Substitutions in a minibinder against a Bacillaceae helix-turn-helix domain protein

The target was a helix-turn-helix domain protein from Bacillaceae.

Target sequence: MIKLKSKIGECIETRGLKIKFVADKLGVSREQVGKWKNGKAFPRIDKLFELALLLGVKVDDLYEVIDSSDTIENEEF

Starting binder sequence: SKITAEMLKEPEGQMAAARMVYEALEKGKKGSPEAQNVLKALKELDDEAEKKVKEAFAKLLKEAKKKNS

Backbone model:
């Protein structure tokens, strides 16, 4: 099974940004950004677009493809 | 090229919207009028319809990354 691994946390940290700053700029809670970082939730598409603009990245920089058969996981899907 | 909120309730419209946003992000056309119109429509969606657009977008992203690897 092909899954997406979130790289949102790495992108935010590499740019020296705080979670609060990102949350405030996108109009979402810090908890929501945390869920994006941990792969607990996939962002609404409008928020994903705004996030890519804020960070100056392509969407391909925000996600990595992984094969879930190689991981131990409790999926929330 | 006209994506409406009503069209986003159908699978074909959901895929079309996801593709337009994906292409805008990939090609650096983030300010294009077409992408902005789709984003406006997406902000007005109920949660169920938007969830289906997210699923279509994730599918496109997975397919694109497999082709690029």
């Amino acid at each position: 099974m092909i899954k997406l691994k979130s790289k949102i946390g790495e992108c935010i940290e590499t740019r020296g940004l705080k979670i609060k700053f990102v949350a405030d700029k996108l109009g979402v809670s810090r908890e929501q950004v945390g869920k994006w970082k941990n792969g607990k939730a996939f962002p609404r598409i409008d928020k994903l677009f705004e996030l890519a603009l804020l960070l100056g990245v392509k969407v391909d920089d925000l996600y990595e493809v992984i094969d879930s058969s190689d991981t131990i996981e409790n999926e929330e899907f | 090229s006209k994506i409406t909120a009503e069209m986003l309730k159908e699978p074909e419209g959901q895929m079309a919207a996801a593709r337009m946003v994906y292409e805008a992000l990939e090609k650096g056309k983030k300010g294009s009028p077409e992408a902005q119109n789709v984003l406006k429509a997406l902000k007005e969606l109920d949660d169920e319809a938007e969830k289906k657009v997210k699923e279509a977008f994730a599918k496109l992203l997975k397919e694109a990354k497999k082709k690029n690897s």

All structures and binding outcomes described here were predicted by computation, and none was measured in an assay.

The first mutant changed the starting binder's glutamine 36 to phenylalanine, at a helix 3 position with no steady target contact. Predicted binding was about the same, and the starting design remained the reference. The new ring found no lasting partner either, which probably explains the indifference.

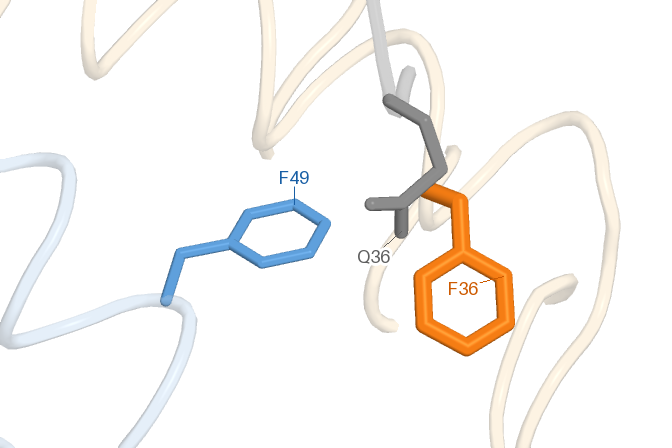
Binder glutamine 36 (gray) to phenylalanine (orange), with target Phe49 in blue. In every panel, a dashed line is a polar contact in that particular model; the text counts only contacts that most of the models share.

Changing tyrosine 22 to arginine removed a helix 2 ring that lay against target Val59. The mutant underperformed the reference in silico. It could not be placed on the target with confidence, so lost packing on Val59 was only a possible cause.

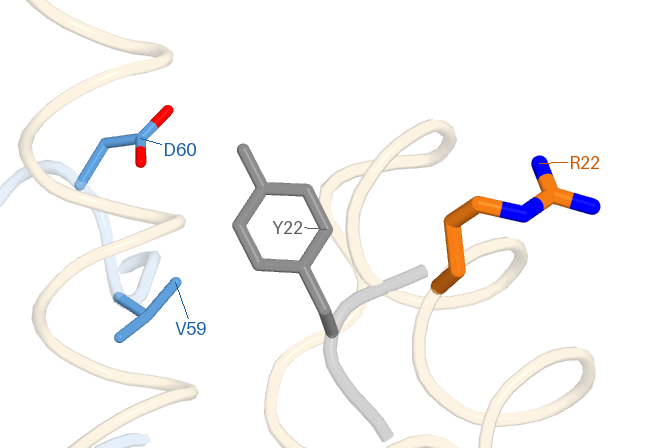
Tyrosine 22 to arginine, overlaid on the reference pose, with target Val59 and Asp60.

In helix 3, leucine 39 to methionine replaced a side chain touching target Asp46 and Phe49. The prediction put this mutant level with the reference. Methionine kept both contacts, suggesting that a similarly sized nonpolar residue could do the same job.

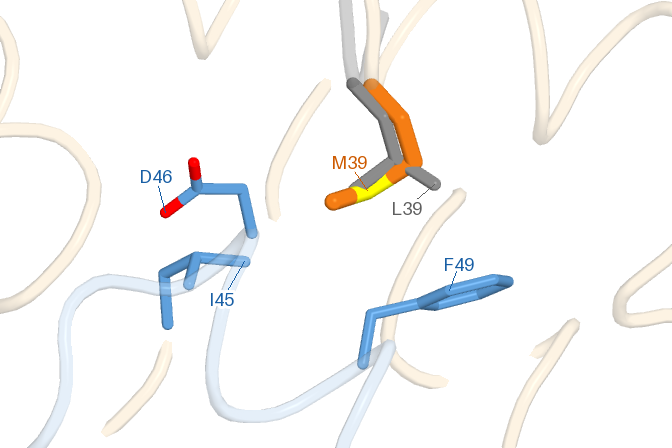
Leucine 39 to methionine, with target Ile45, Asp46 and Phe49.

Tyrosine 22 to lysine again took the ring away from target Val59. Binding was expected to be essentially unchanged, and the tyrosine stayed. Lys22 formed a salt bridge with target Asp60, which may have offset the lost packing. Since lysine was tolerated, positive charge alone could not explain the arginine result.

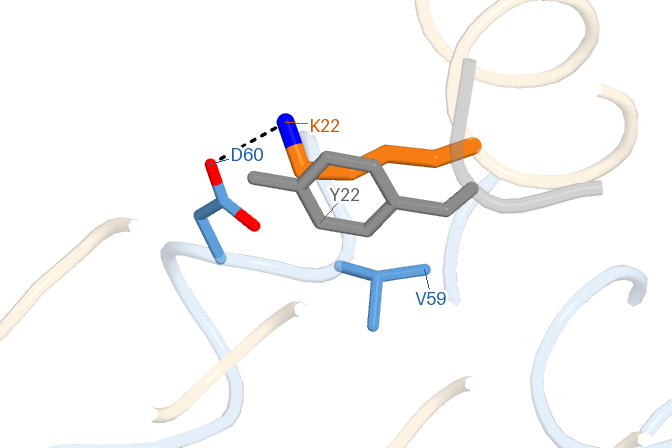
Tyrosine 22 to lysine, with target Val59 and Asp60.

The next mutant combined glutamine 36 to phenylalanine with glutamate 50 to valine. Binder Gln36 had no steady partner, while Glu50, in helix 4, rested on target Arg44 and hydrogen-bonded to the Ile45 backbone, close to the like-charged Asp46. The pair came out behind in the prediction, with no reliable pose. Because Phe36 alone had been neutral, valine was the likelier cause, perhaps because its side chain cannot make that hydrogen bond.

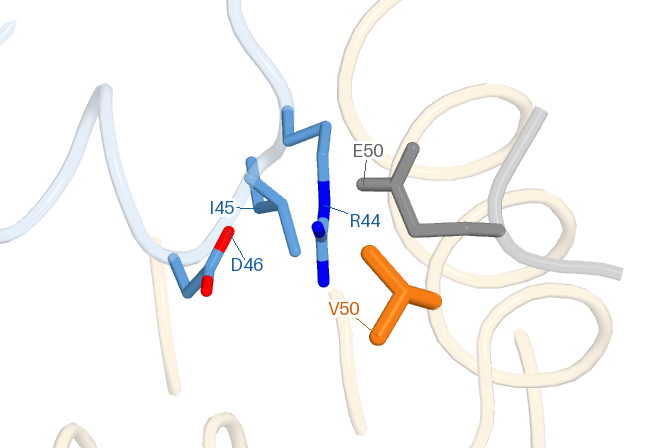
Glutamate 50 to valine, with target Arg44, Ile45 and Asp46.

Tyrosine 22 to tryptophan and glutamate 50 to arginine together altered the contacts with target Val59 and with target Arg44 and Ile45. Predicted binding was much weaker. No dependable pose emerged. An arginine beside target Arg44 might have been repelled, but its effect could not be separated from that of the bulky tryptophan.

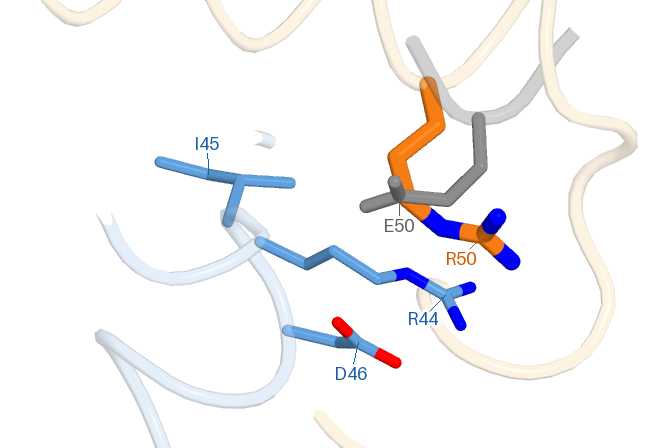
Glutamate 50 to arginine, with target Arg44, Ile45 and Asp46.

Alanine 18 to leucine enlarged a helix 2 residue that had no consistent contact with the target. This mutant outperformed the reference in silico by a wide margin and replaced it. Leu18 reached target Phe49, plausibly covering aromatic surface beyond the reach of alanine. Other contacts also moved: binder Glu26 paired with target Lys58 and was no longer close to Asp60, and binder Leu45 gained a backbone hydrogen bond to target Arg44.

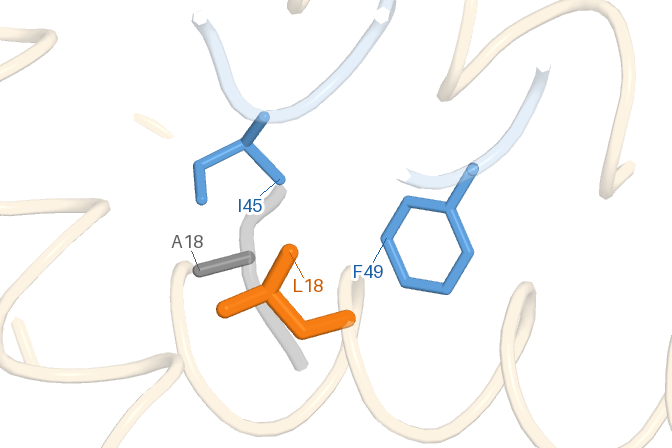
Alanine 18 to leucine, with target Ile45 and Phe49.

On that background, valine 21 to leucine was paired with glutamate 55 to lysine. Val21, in helix 2, touched target Phe49, whereas Glu55, in helix 4, had no steady contact. The mutant was expected to be a stronger binder and became the reference. Leu21 still met Phe49, and Lys55 remained without a partner. Fuller packing on the ring or a charge better suited to the acidic target could have helped, but neither substitution was tested alone.

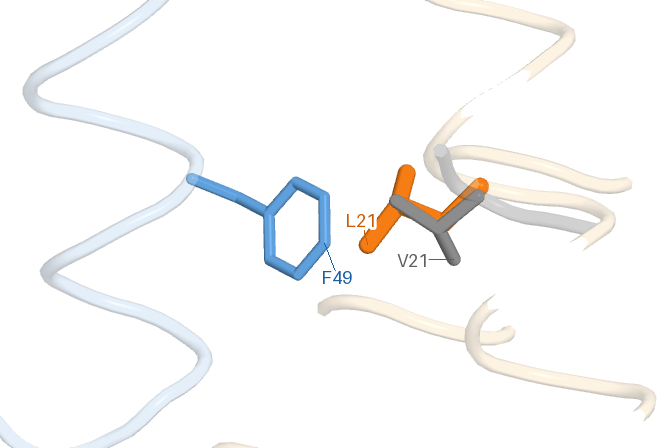
Valine 21 to leucine, with target Phe49.

Phenylalanine 57 to proline replaced a helix 4 ring seated among target Phe42, Ile45, Leu48, Phe49 and Val59. The substitution was predicted to diminish binding greatly. The binder adopted a different pose, with Pro57 against target Phe49 and Leu53. Proline probably both vacated the hydrophobic pocket and disturbed the helix, since it lacks a backbone amide hydrogen.

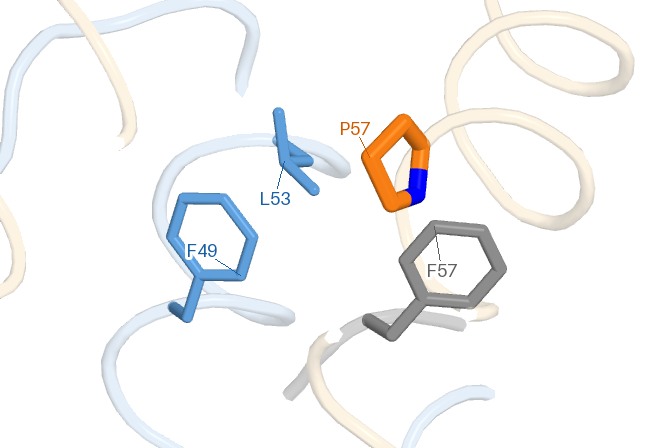
Phenylalanine 57 to proline, with the reference binder overlaid on the new pose beside target Phe49 and Leu53.

Aspartate 47 to glutamate lengthened a helix 4 side chain that only grazed target Arg44. It came out neither ahead nor behind in the prediction and was not kept. Glu47 made no steady contact, so this position seemed to contribute little.

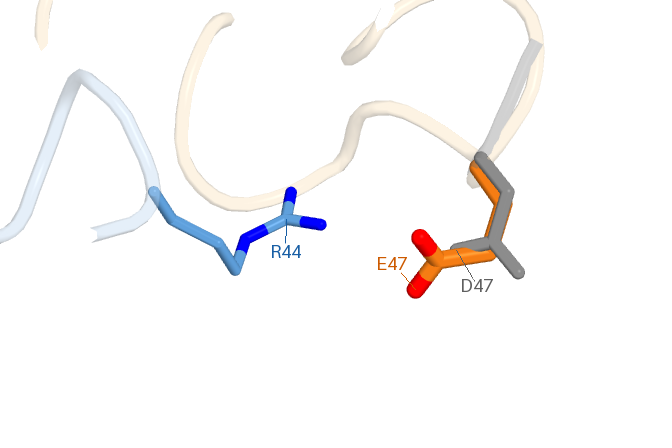
Aspartate 47 to glutamate, with target Arg44.

Lysine 55 to aspartate reversed the charge of a binder residue with no lasting target contact. Predicted binding was weaker. Asp55 had no partner either, so direct contacts did not explain the result. Repulsion from the target's acidic tail, or aspartate's poor fit in helices, may have been responsible.

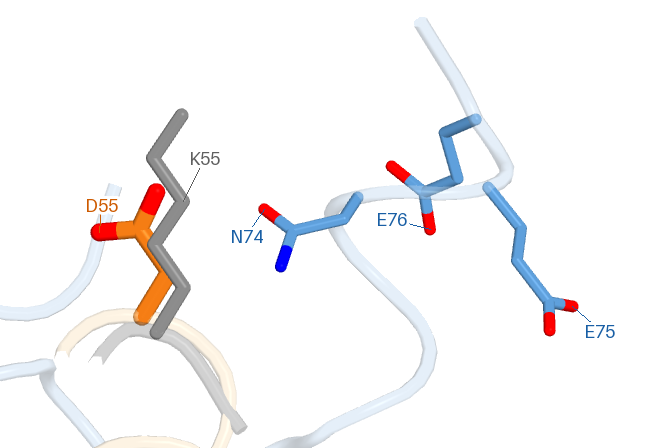
Lysine 55 to aspartate, with target Asn74, Glu75 and Glu76.

Leucine 45 to phenylalanine came together with lysine 59 to phenylalanine. Binder Leu45, in a loop, made a backbone hydrogen bond to target Arg44, and Lys59, in helix 4, brushed target Ile2. The mutant fell far behind in the prediction. Neither ring engaged the target, the pose shifted, and binder positions 42 and 45 both lost their backbone bonds to Arg44. A disturbed loop was one possible cause, though either substitution could have been responsible.

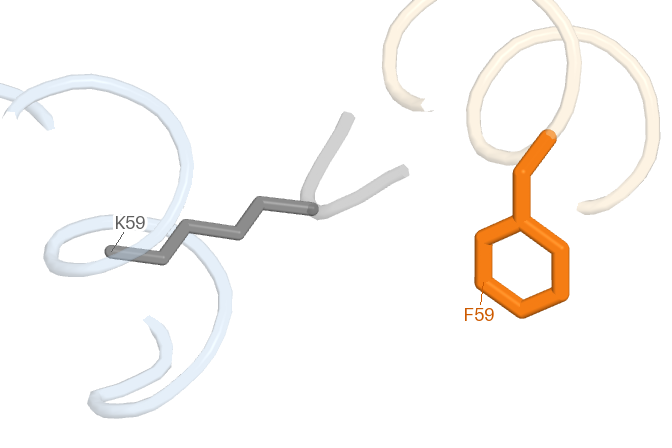
Lysine 59 to phenylalanine, with the reference binder overlaid on the new pose and no target residue near enough to draw.

Tyrosine 22 to serine was combined with leucine 61 to phenylalanine. In the reference, Tyr22 lay against target Val59 and Asp60 and hydrogen-bonded to the latter, while Leu61, in helix 4, touched target Leu4, Val59 and Asp60. This mutant underperformed in silico. Ser22 only skimmed target Phe49, and Phe61 traded Val59 for target Tyr63, Glu64 and Val65. Both positions thus left Val59, which may have mattered, although their separate effects were unresolved.

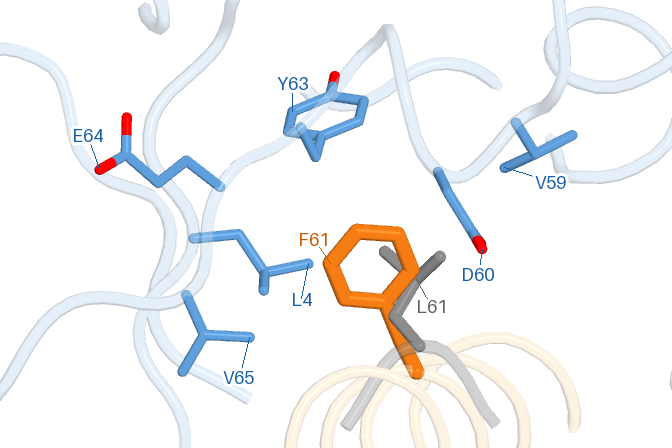
Leucine 61 to phenylalanine, with target Leu4, Val59, Asp60, Tyr63, Glu64 and Val65.

Leucine 21 to alanine and asparagine 68 to lysine changed one binder residue that rested on target Phe49 and another, late in helix 4, that scarcely reached target Asp60. The result was expected to be a much weaker binder. Ala21 still touched Phe49, but binder Phe57 no longer did. Lys68 formed a salt bridge with Asp60 while approaching the like-charged target Lys58. Thinner packing around Phe49, charge repulsion or both could have accounted for the loss.

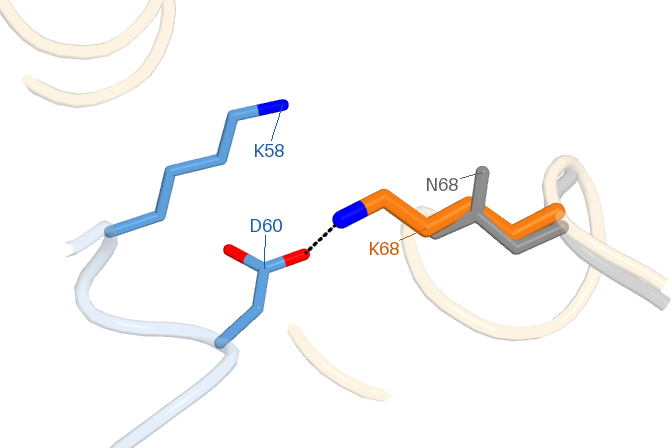
Asparagine 68 to lysine, with target Lys58 and Asp60.

Lysine 54 to phenylalanine and lysine 65 to arginine both lay in helix 4. Lys54 touched target Phe42 and Ile45 and hydrogen-bonded to the Phe42 backbone, while Lys65 touched target Val65 and bonded to the backbones of Asp60 and Tyr63. Together the substitutions were predicted to diminish binding. Phe54 added contacts with target Leu4 and Leu48, and Arg65 stayed on Val65, but the lysines' hydrogen bonds disappeared. Binder Phe57 also lost target Phe42 and Phe49. The added packing apparently did not repay these losses, though neither substitution was isolated.

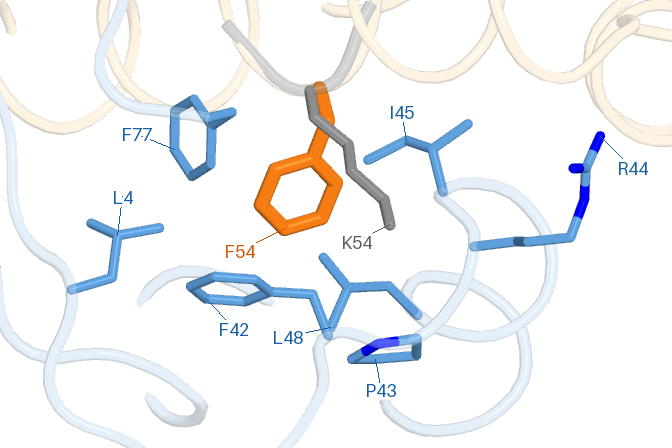
Lysine 54 to phenylalanine, with target residues including Leu4, Phe42, Ile45 and Leu48.

Lysine 30 to leucine changed a binder loop residue that leaned on target Leu53. It came out ahead in the prediction and became the reference. Leu30 touched both Phe49 and Leu53, while binder Leu25 moved from Phe49 to target Ala52 and Lys58. A nonpolar side chain probably suited this hydrophobic helix face better than a charged one.

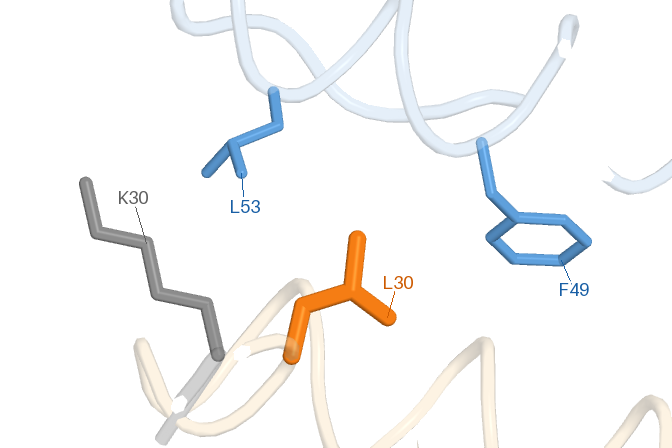
Lysine 30 to leucine, with target Phe49 and Leu53.

That mutant was the best design overall, with predicted binding far stronger than at the start and a confidently modelled interface. It carried alanine 18 to leucine, valine 21 to leucine, lysine 30 to leucine and glutamate 55 to lysine.

Final binder sequence: SKITAEMLKEPEGQMAALRMLYEALEKGKLGSPEAQNVLKALKELDDEAEKKVKKAFAKLLKEAKKKNS

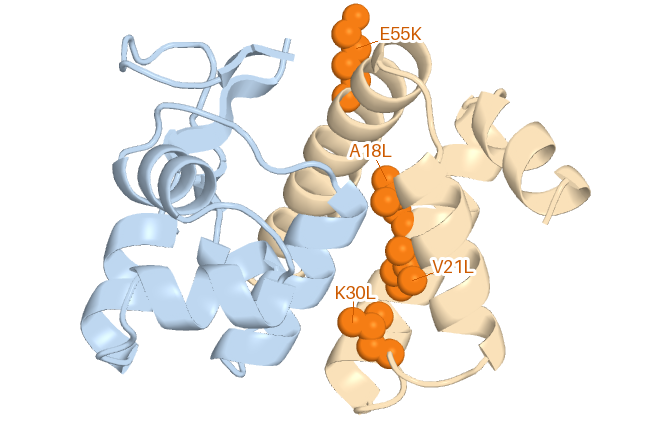
The final complex, with the target in pale blue, the binder in pale orange and the substituted side chains as orange spheres.

The predictions favored nonpolar coverage of target Phe49 and Leu53, with leucines at binder positions 18, 21, 25 and 30. Leu18 brought the largest predicted gain but had no steady contact in the final model, so part of its effect may have been indirect. In helix 4, the favored designs kept the aromatic Phe57 in the pocket around target Ile45 and Leu48, with Leu61 against target Leu4 and Val59. Around this core they retained polar contacts: binder Tyr22 with target Asp60, binder Glu50 with target Arg44 and the Ile45 backbone, binder Lys54 and Lys65 with the target backbone, and the binder backbone at positions 42, 43 and 45 with Arg44.

Binder Lys22, Phe36, Met39 and Glu47 were tolerated without predicted benefit. The predictions disfavored proline at position 57 strongly, and also arginine at 22 and aspartate at 55. With less certainty, because the substitutions came in pairs, they argued against shrinking Leu21, replacing the hydrogen-bonding side chains at 50, 54 and 65, or adding aromatic rings at 45, 59 and 61.